Researcher: A tryptophan on one of the target's helices stands out at this site, along with a nearby glutamate. The target is an NADH:ubiquinone oxidoreductase 30kDa subunit domain-containing protein from unclassified Verrucomicrobiota, possibly just one domain of it.

Target sequence: MRPDRVVDDAELLDRNGFALDAVTGMDWIAENEMEVVYDYFHPADSCRVVVRTRVPRSKPEVPTISQVYPGANWHERETHEFFGIVFLGHPNLTPLLLPEDATYHPLRKDFVA

Starting nanobody: QVQLVESGGGLVRPGGSLRLSCAASGSISSFHAMGWYRQAPGKQRELVARIYKRGRTLYADSVKGRFTISRDNAKNAVYLQMNSLKPEDTAVYYCNALDYRYDGKNYWGQGTQVTVSS

The predicted pose of the binder on its target:
């Protein structure tokens, strides 16, 4: 799915009563891509929707969905910390769990502790 | 204020297993994410495993297939089952919990030592 459509998808799912479960990432280092995975669920019928988008690993940017799902704010900040994926328009991507000055992303496949 | 206490660390031979536990003073059902980190001497702290409120999990590639994170809301605990342990798994393991209600406040345990050595 195209990265520029993640907000439109979030708005459609929100209008249809879906809640956001998680925003996570995946490092496709062999393909030089990062992936953002959005897990949605509908509480009334237990229906789940997974939205996936891939971006270049060298410029891993997607629009924030935090204006549609405020809970995405913390998920996106955490995902940025783990993978280095930039959520454009996010108000604060400083580290949440790592040291304040951390420049490393521990779920990248080329990470060395 | 939430307190996290790790247990289950120790000395084990390569190929062995350990189960780490993280007990919380507050209900873990209120946390949005919990996880395990580790740090070996002279190395950067790294994420080992993460579990989200509805069961989504993440693993570092170095542990995938060998370690399993789980949570038990009734026992108010998070676990890390570590199988097929290798010397490179030697580290202090820290439990972490994130609660978005308190301005994204993180809680860390004191750490438990895991040593994998013949």
């Amino acid at each position: 799915m195209r990265p520029d459509r993640v907000v439109d998808d979030a708005e459609l799912l929100d209008r249809n009563g879906f809640a956001l479960d998680a925003v996570t990432g995946m490092d496709w280092i062999a393909e030089n891509e990062m992936e953002v995975v959005y897990d949605y669920f509908h509480p009334a019928d237990s229906c789940r929707v997974v939205v996936r988008t891939r971006v270049p690993r060298s410029k891993p940017e997607v629009p924030t969905i935090s204006q549609v799902y405020p809970g995405a704010n913390w998920h996106e900040r955490e995902t940025h910390e783990f993978f280095g994926i930039v959520f454009l328009g996010h108000p604060n991507l400083t580290p949440l769990l790592l040291p304040e000055d951390a420049t490393y992303h521990p779920l990248r496949k080329d990470f060395v502790a | 204020q939430v307190q996290l206490v790790e247990s289950g660390g120790g000395l084990v031979r390569p190929g062995g297993s350990l189960r780490l536990s993280c007990a919380a003073s507050g209900s873990i059902s209120s946390f949005h994410a919990m996880g395990w980190y580790r740090q070996a001497p002279g190395k950067q702290r790294e994420l080992v495993a993460r579990i989200y409120k509805r069961g989504r999990t993440l693993y570092a590639d170095s542990v995938k297939g060998r370690f399993t994170i789980s949570r038990d809301n009734a026992k108010n605990a998070v676990y890390l089952q570590m199988n097929s342990l290798k010397p490179e798994d030697t580290a202090v393991y820290y439990c972490n919990a994130l609660d978005y209600r308190y301005d994204g406040k993180n809680y860390w345990g004191q750490g438990t030592q895991v040593t994998v050595s013949s």

How do the two meet?

Modeller: Numbering runs sequentially along each chain, without an antibody scheme. The binder's CDR2 spans the target's strands and helical Glu78, CDR3 reaches Trp74, Leu96 and Leu97, and the framework meets Phe82 and nearby loops. Every structure and outcome here comes from computation, with no assay behind it. Each trial alters the binder and is compared with the incumbent, the best design so far.

Researcher: Does p.Tyr52Gln + p.Tyr100Asn retain, exceed or fall short of the starting design's binding?

Modeller: It is predicted to fall short. The binder's Tyr52 lies against target Thr24, His75 and Glu78, hydrogen bonding to the last, while Tyr100 meets target Trp74 and His75. The variant has no reliable pose. Smaller amides probably cannot replace the rings' broad surfaces, though either substitution could be responsible.

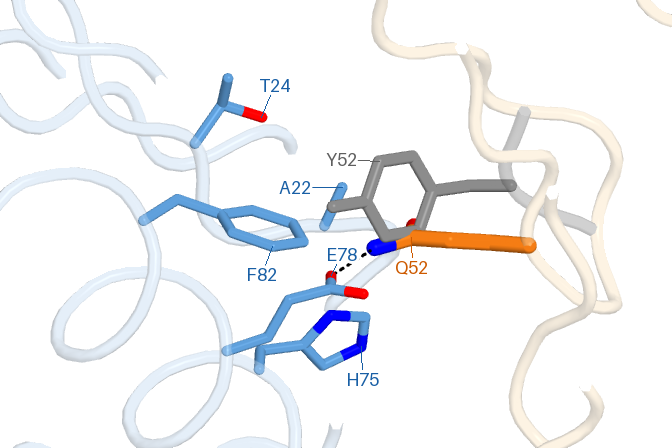
The binder's p.Tyr52Gln near target Thr24, His75 and Glu78, with the old side chain gray, the new one orange and target residues blue. Throughout, dashed lines are the polar contacts of just the one model drawn; the text goes by what most predictions agree on, which may be fewer bonds.

Researcher: Would p.Arg56Asp + p.Tyr100Ser disrupt binding?

Modeller: Yes, predicted binding is weaker, and the placement is uncertain. The binder's Arg56 hydrogen bonds to target Thr24 and forms a salt bridge with Asp39. Aspartate would bring like charges together there, while serine removes the ring beside target Trp74. Both are plausible costs.

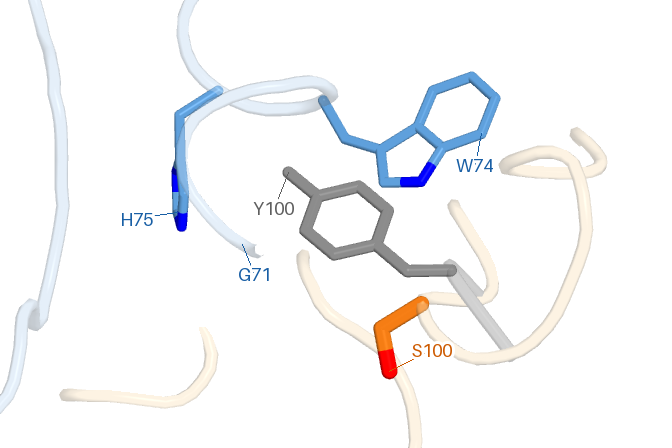
p.Tyr100Ser laid onto the earlier pose, near target Gly71, Trp74 and His75.

Researcher: Can p.Asn106Leu out-bind the incumbent?

Modeller: Yes, the prediction says it can, and it becomes the incumbent. Asparagine hydrogen bonds to the backbone of target Leu96 and touches Leu97. Leucine gives up that bond but nestles against both residues, suggesting that this greasy patch prefers a nonpolar partner. The backbone of binder Arg54 also gains a hydrogen bond to target Asp21.

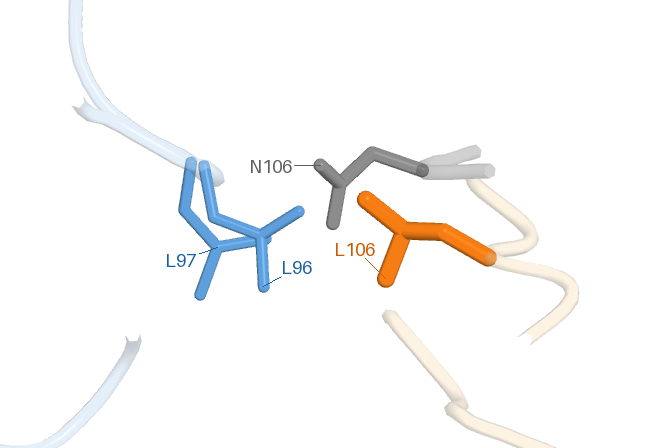
p.Asn106Leu beside target Leu96 and Leu97.

Researcher: How should p.Leu98Ala + p.Tyr102Gly rank against the incumbent?

Modeller: Far above it in predicted binding, so both carry forward. In the incumbent, binder Leu98 touches target Trp74 and Tyr102 has no lasting contact. Afterwards Ala98 makes none, but the Gly102 backbone hydrogen bonds to Trp74. Binder Tyr100 leaves target Gly71, reaches Leu96 and hydrogen bonds to Glu78, while Arg54 loses its new backbone bond. Less bulk may let CDR3 settle better, though neither substitution can claim the gain alone.

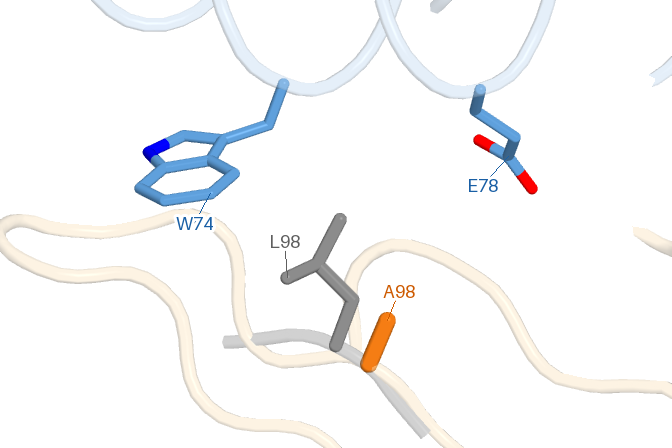
p.Leu98Ala near target Trp74 and Glu78.

Researcher: Does p.Arg101Ser match the incumbent's binding, exceed it or fall short?

Modeller: It exceeds it in the prediction and takes over as incumbent. Neither side chain at this CDR3 position holds a contact with the target. Elsewhere, binder Arg56 settles against target Thr24 and Asp39, while Arg50 and Tyr52 lose some contact with target Glu78 and His75, respectively. These shifts do not clearly explain the gain.

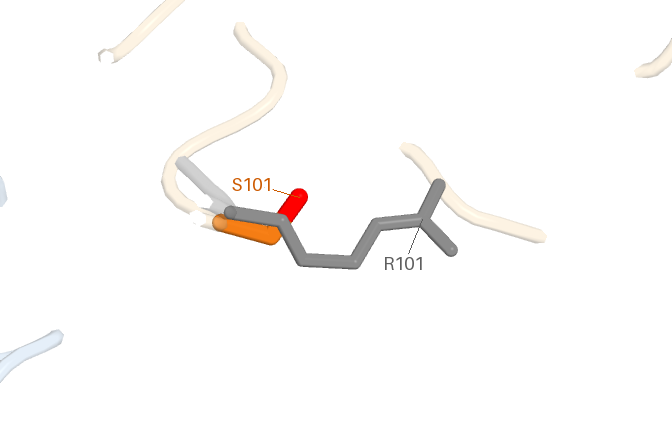
p.Arg101Ser, with no target residue close enough to draw.

Researcher: Would p.Tyr100Arg disrupt binding?

Modeller: Yes, predicted binding drops sharply. Tyrosine fits among target Trp74, His75, Glu78 and Leu96 and hydrogen bonds to Glu78. Arginine might seem a natural partner for that glutamate, yet it keeps no stable contact, and binder Gly102 loses its bond to Trp74. Binder His32 and Ala33 now touch Trp74, apparently a poor exchange for the fitted ring.

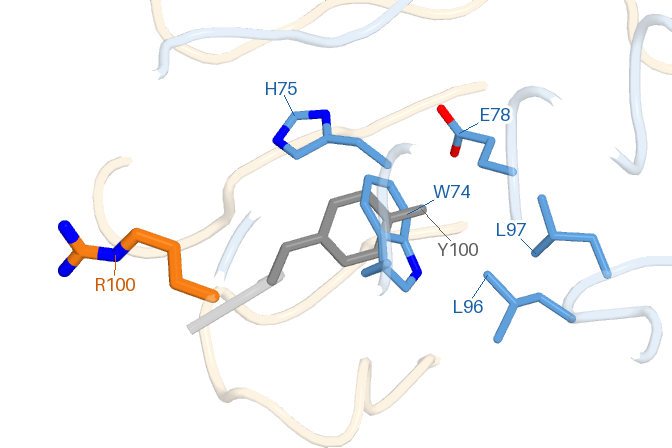
p.Tyr100Arg near target Trp74, His75, Glu78 and Leu96.

Researcher: Can p.Arg50Lys + p.Arg56His out-bind the incumbent?

Modeller: No, it is predicted to fall far short, with no dependable pose. Binder Arg50 forms a salt bridge with target Glu78 and rests on Phe82, while Arg56 pairs with target Asp39. Lysine keeps the charge but lacks the flat guanidinium group, and histidine is shorter and mostly neutral, so both pairings may suffer.

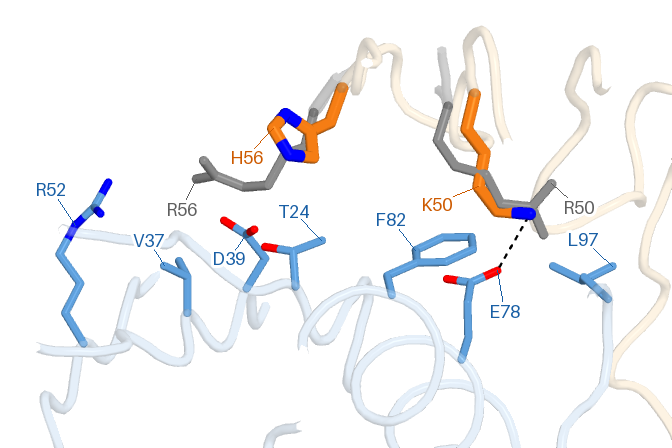
p.Arg50Lys + p.Arg56His near target Asp39, Glu78 and Phe82.

Researcher: Where does p.Phe31Leu + p.Arg56Thr rank?

Modeller: Below the incumbent in predicted binding. Binder position 31, in CDR1, stays clear of the target with either residue. Thr56 only grazes target Asp39 and Arg48, giving up arginine's salt bridge and its contact with Thr24. That is the likelier cause, although the pair leaves it unproven.

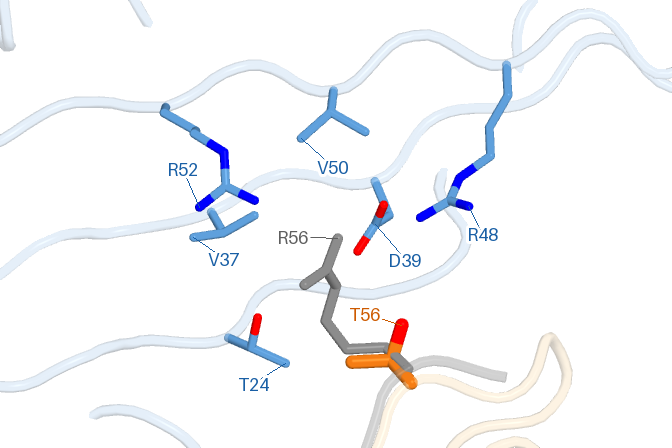
p.Arg56Thr near target Thr24, Asp39 and Arg48.

Researcher: Does p.His32Asp + p.Tyr52Gly retain the incumbent's binding?

Modeller: It falls far short in the model. Binder His32 merely brushes target His75, whereas Tyr52 covers Ala22, Thr24 and Glu78 and hydrogen bonds to the glutamate. Neither replacement keeps a contact, and binder Gly102 loses its bond to target Trp74. Removing the ring that spans strand and helix probably matters most, but the aspartate may contribute.

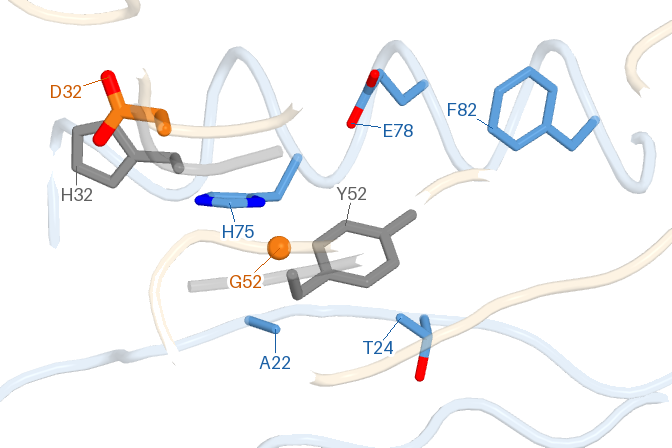
p.His32Asp + p.Tyr52Gly near target Ala22, Thr24, His75 and Glu78.

Researcher: Would p.Asn96Met + p.Tyr100Ile disturb binding?

Modeller: Yes, severely by prediction, and no trustworthy pose emerges. Binder Asn96 only skims target Leu97, and methionine needs more room. Isoleucine offers neither Tyr100's aromatic face for target Trp74 nor its hydroxyl for Glu78. Greasiness alone may not be enough, though the two effects cannot be separated.

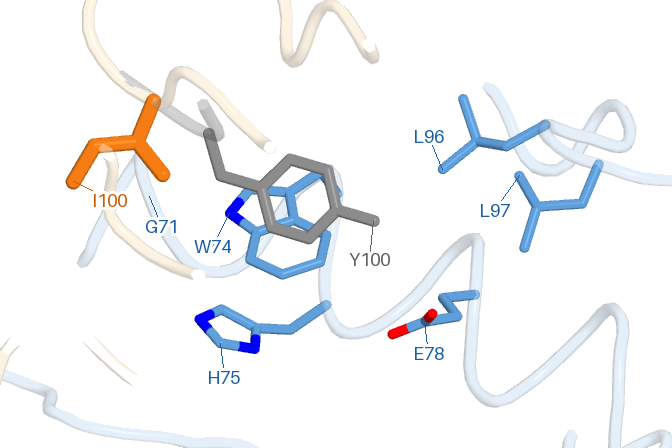
p.Tyr100Ile near target Trp74, His75, Glu78 and Leu96.

Researcher: Can p.Arg50Tyr + p.Tyr100Phe bind better than the incumbent?

Modeller: No, its computed binding is far weaker and its pose unresolved. Both substitutions remove an interaction with target Glu78: tyrosine cannot form Arg50's salt bridge, and phenylalanine lacks Tyr100's hydroxyl. Since they come together, this does not show what the hydroxyl alone is worth.

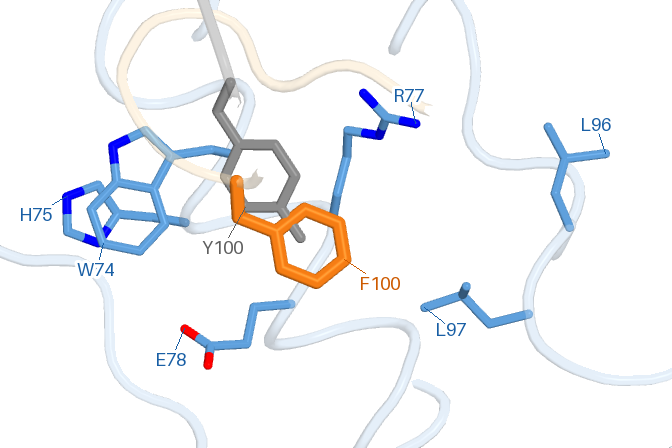
p.Tyr100Phe near target Trp74, Glu78 and Leu96.

Researcher: How does p.Leu58Thr + p.Asp103Ile rank?

Modeller: Far below the incumbent in the prediction, without a credible placement. Binder Leu58 sits against target Thr24, Phe82 and Leu107, a largely nonpolar surface that the shorter, more polar threonine would probably cover poorly. Binder Asp103 hardly reaches target Trp74, but isoleucine could still reshape CDR3.

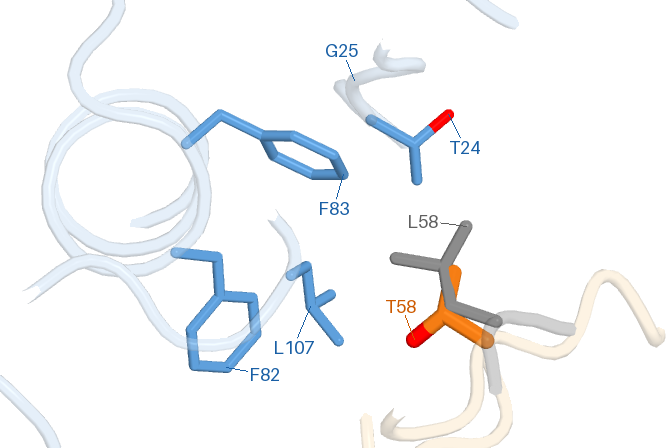
p.Leu58Thr near target Thr24, Phe82 and Leu107.

Researcher: Does p.Gly104Lys retain, exceed or fall short of the incumbent's binding?

Modeller: It is expected to fall short. Glycine scarcely meets target Trp74, while lysine lies against both Trp74 and Leu96. However, binder Glu46, Arg56 and Leu58 lose close contact with target Phe111, Asp39 and Thr24, respectively. The added side chain may nudge the whole binder, costing more than it gains.

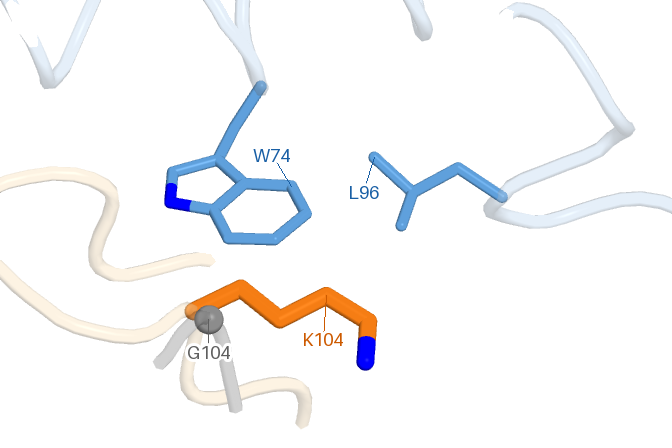
p.Gly104Lys beside target Trp74 and Leu96.

Researcher: Would p.Arg54Asn + p.Asp103Ser disrupt binding?

Modeller: Yes, modelled binding is much weaker. Binder Arg54 stretches across target Asp21, Phe41 and Arg48, despite sharing the last one's charge. Asparagine trades all that for a hydrogen bond to target Asp39, while Ser103, like the aspartate, just brushes Trp74. Binder Glu46, Arg56 and Leu58 loosen again. Lost reach at position 54 is a plausible cause, though it is not isolated.

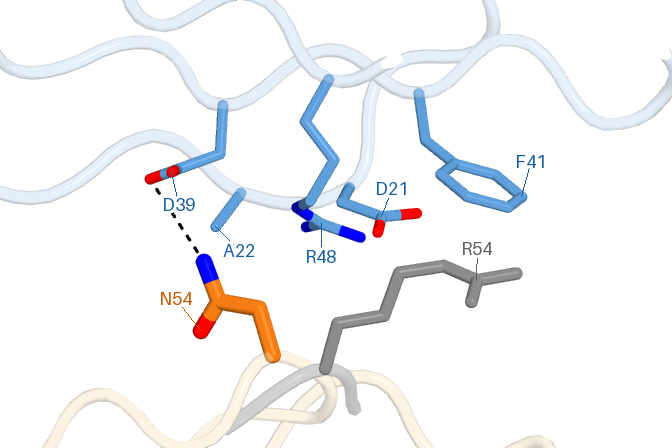
p.Arg54Asn near target Asp21, Asp39, Phe41 and Arg48.

Researcher: Can p.Lys53Leu out-bind the incumbent?

Modeller: No, the prediction is roughly a tie, so the incumbent stays. Both side chains only glance off target Asp21, which suggests that the lysine's charge contributes little at this edge of CDR2.

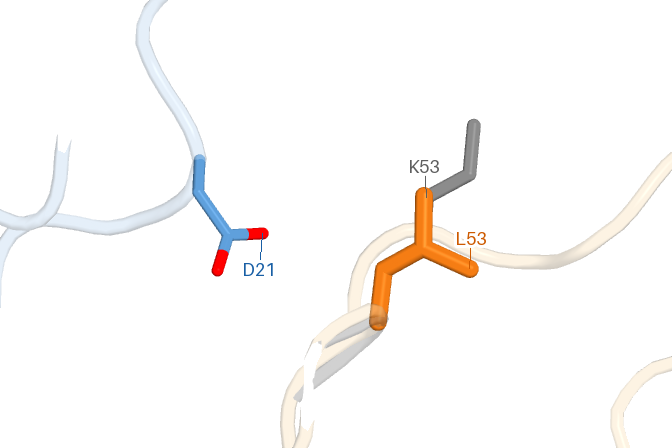
p.Lys53Leu near target Asp21.

Researcher: How should p.Asn96Trp be ranked?

Modeller: Far below the incumbent for predicted binding. Tryptophan turns asparagine's faint touch on target Leu97 into a fuller contact. Meanwhile, binder Arg54 loses contact with target Arg48, and Arg56 comes near that like charge. The bulky ring may shift the fit, but the contacts do not fully explain so large a drop.

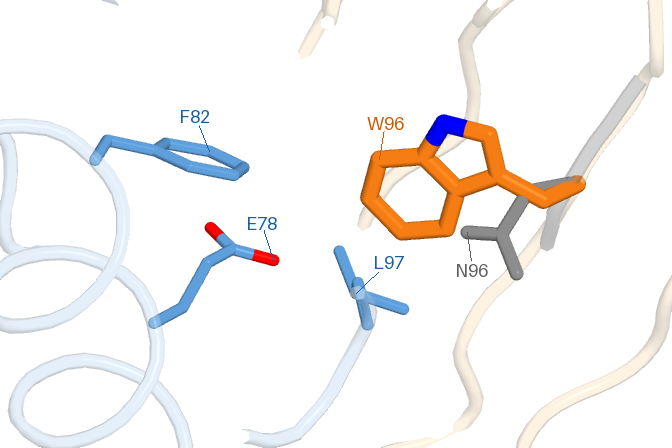
p.Asn96Trp near target Glu78, Phe82 and Leu97.

Researcher: Does p.Leu106Val keep the incumbent's binding?

Modeller: It is predicted to retain about the same binding, and leucine stays. Valine still touches target Leu96 and Leu97. Set beside the earlier asparagine, this suggests that nonpolar character matters more here than exact length.

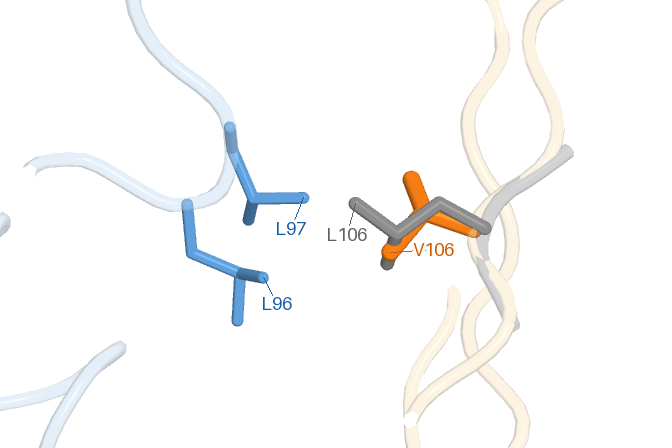
p.Leu106Val beside target Leu96 and Leu97.

Researcher: Would p.Arg50Lys on its own disrupt binding?

Modeller: Yes, the predicted loss is large, even though lysine keeps the salt bridge with target Glu78 and the contact with Phe82. Binder Arg45 loses a backbone hydrogen bond to target Tyr104, although Gln44 gains a bond there, and Glu46 and Tyr100 part from target Phe111 and Leu96, respectively. Arginine's shape may hold the wider interface in register. This substitution could also account for much of its earlier pairing's loss.

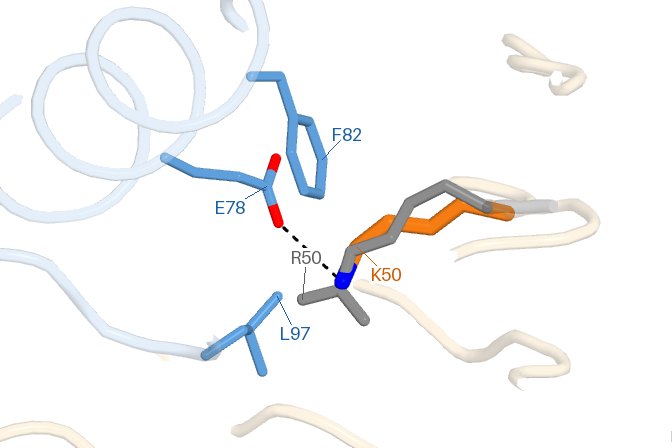
p.Arg50Lys near target Glu78, Phe82 and Leu97.

Researcher: Which design is best overall?

Modeller: The one carrying p.Leu98Ala + p.Arg101Ser + p.Tyr102Gly + p.Asn106Leu. Its predicted binding is far better than the starting design's, and its interface is modelled with confidence.

Final sequence: QVQLVESGGGLVRPGGSLRLSCAASGSISSFHAMGWYRQAPGKQRELVARIYKRGRTLYADSVKGRFTISRDNAKNAVYLQMNSLKPEDTAVYYCNAADYSGDGKLYWGQGTQVTVSS

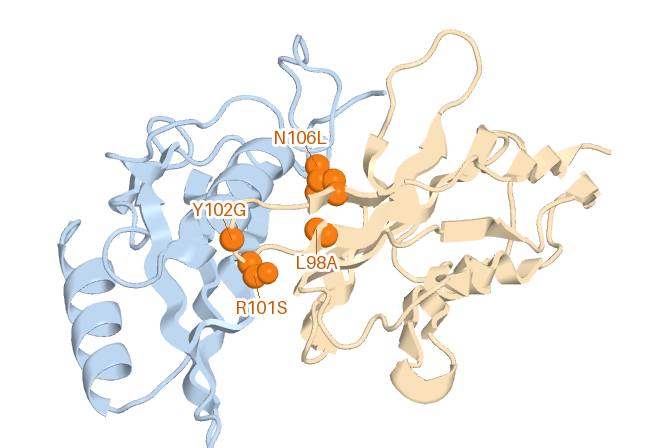
The whole final complex, with the target pale blue, the binder pale orange and side chains that differ from the start as orange spheres.

Researcher: What does this target want from a binder?

Modeller: The predictions favor surrounding target Glu78 with an arginine at binder position 50 and tyrosines at 52 and 100, the latter also lying against target Trp74. They favor a trimmed CDR3, with Ala98 and Gly102 taken together, Ser101, and leucine or valine at 106 for target Leu96 and Leu97. In CDR2, they favor keeping Arg54 across target Asp21 and Phe41, Arg56 for Asp39, and Leu58 against Phe82 and Leu107, although the evidence for these three, and for Tyr52, comes from paired substitutions. Binder position 53 tolerates leucine.

They argue against lysine at binder position 50, arginine at 100, tryptophan at 96 and lysine at 104. On this surface, keeping a charge or adding a local contact can still accompany weaker predicted binding when the surrounding fit shifts.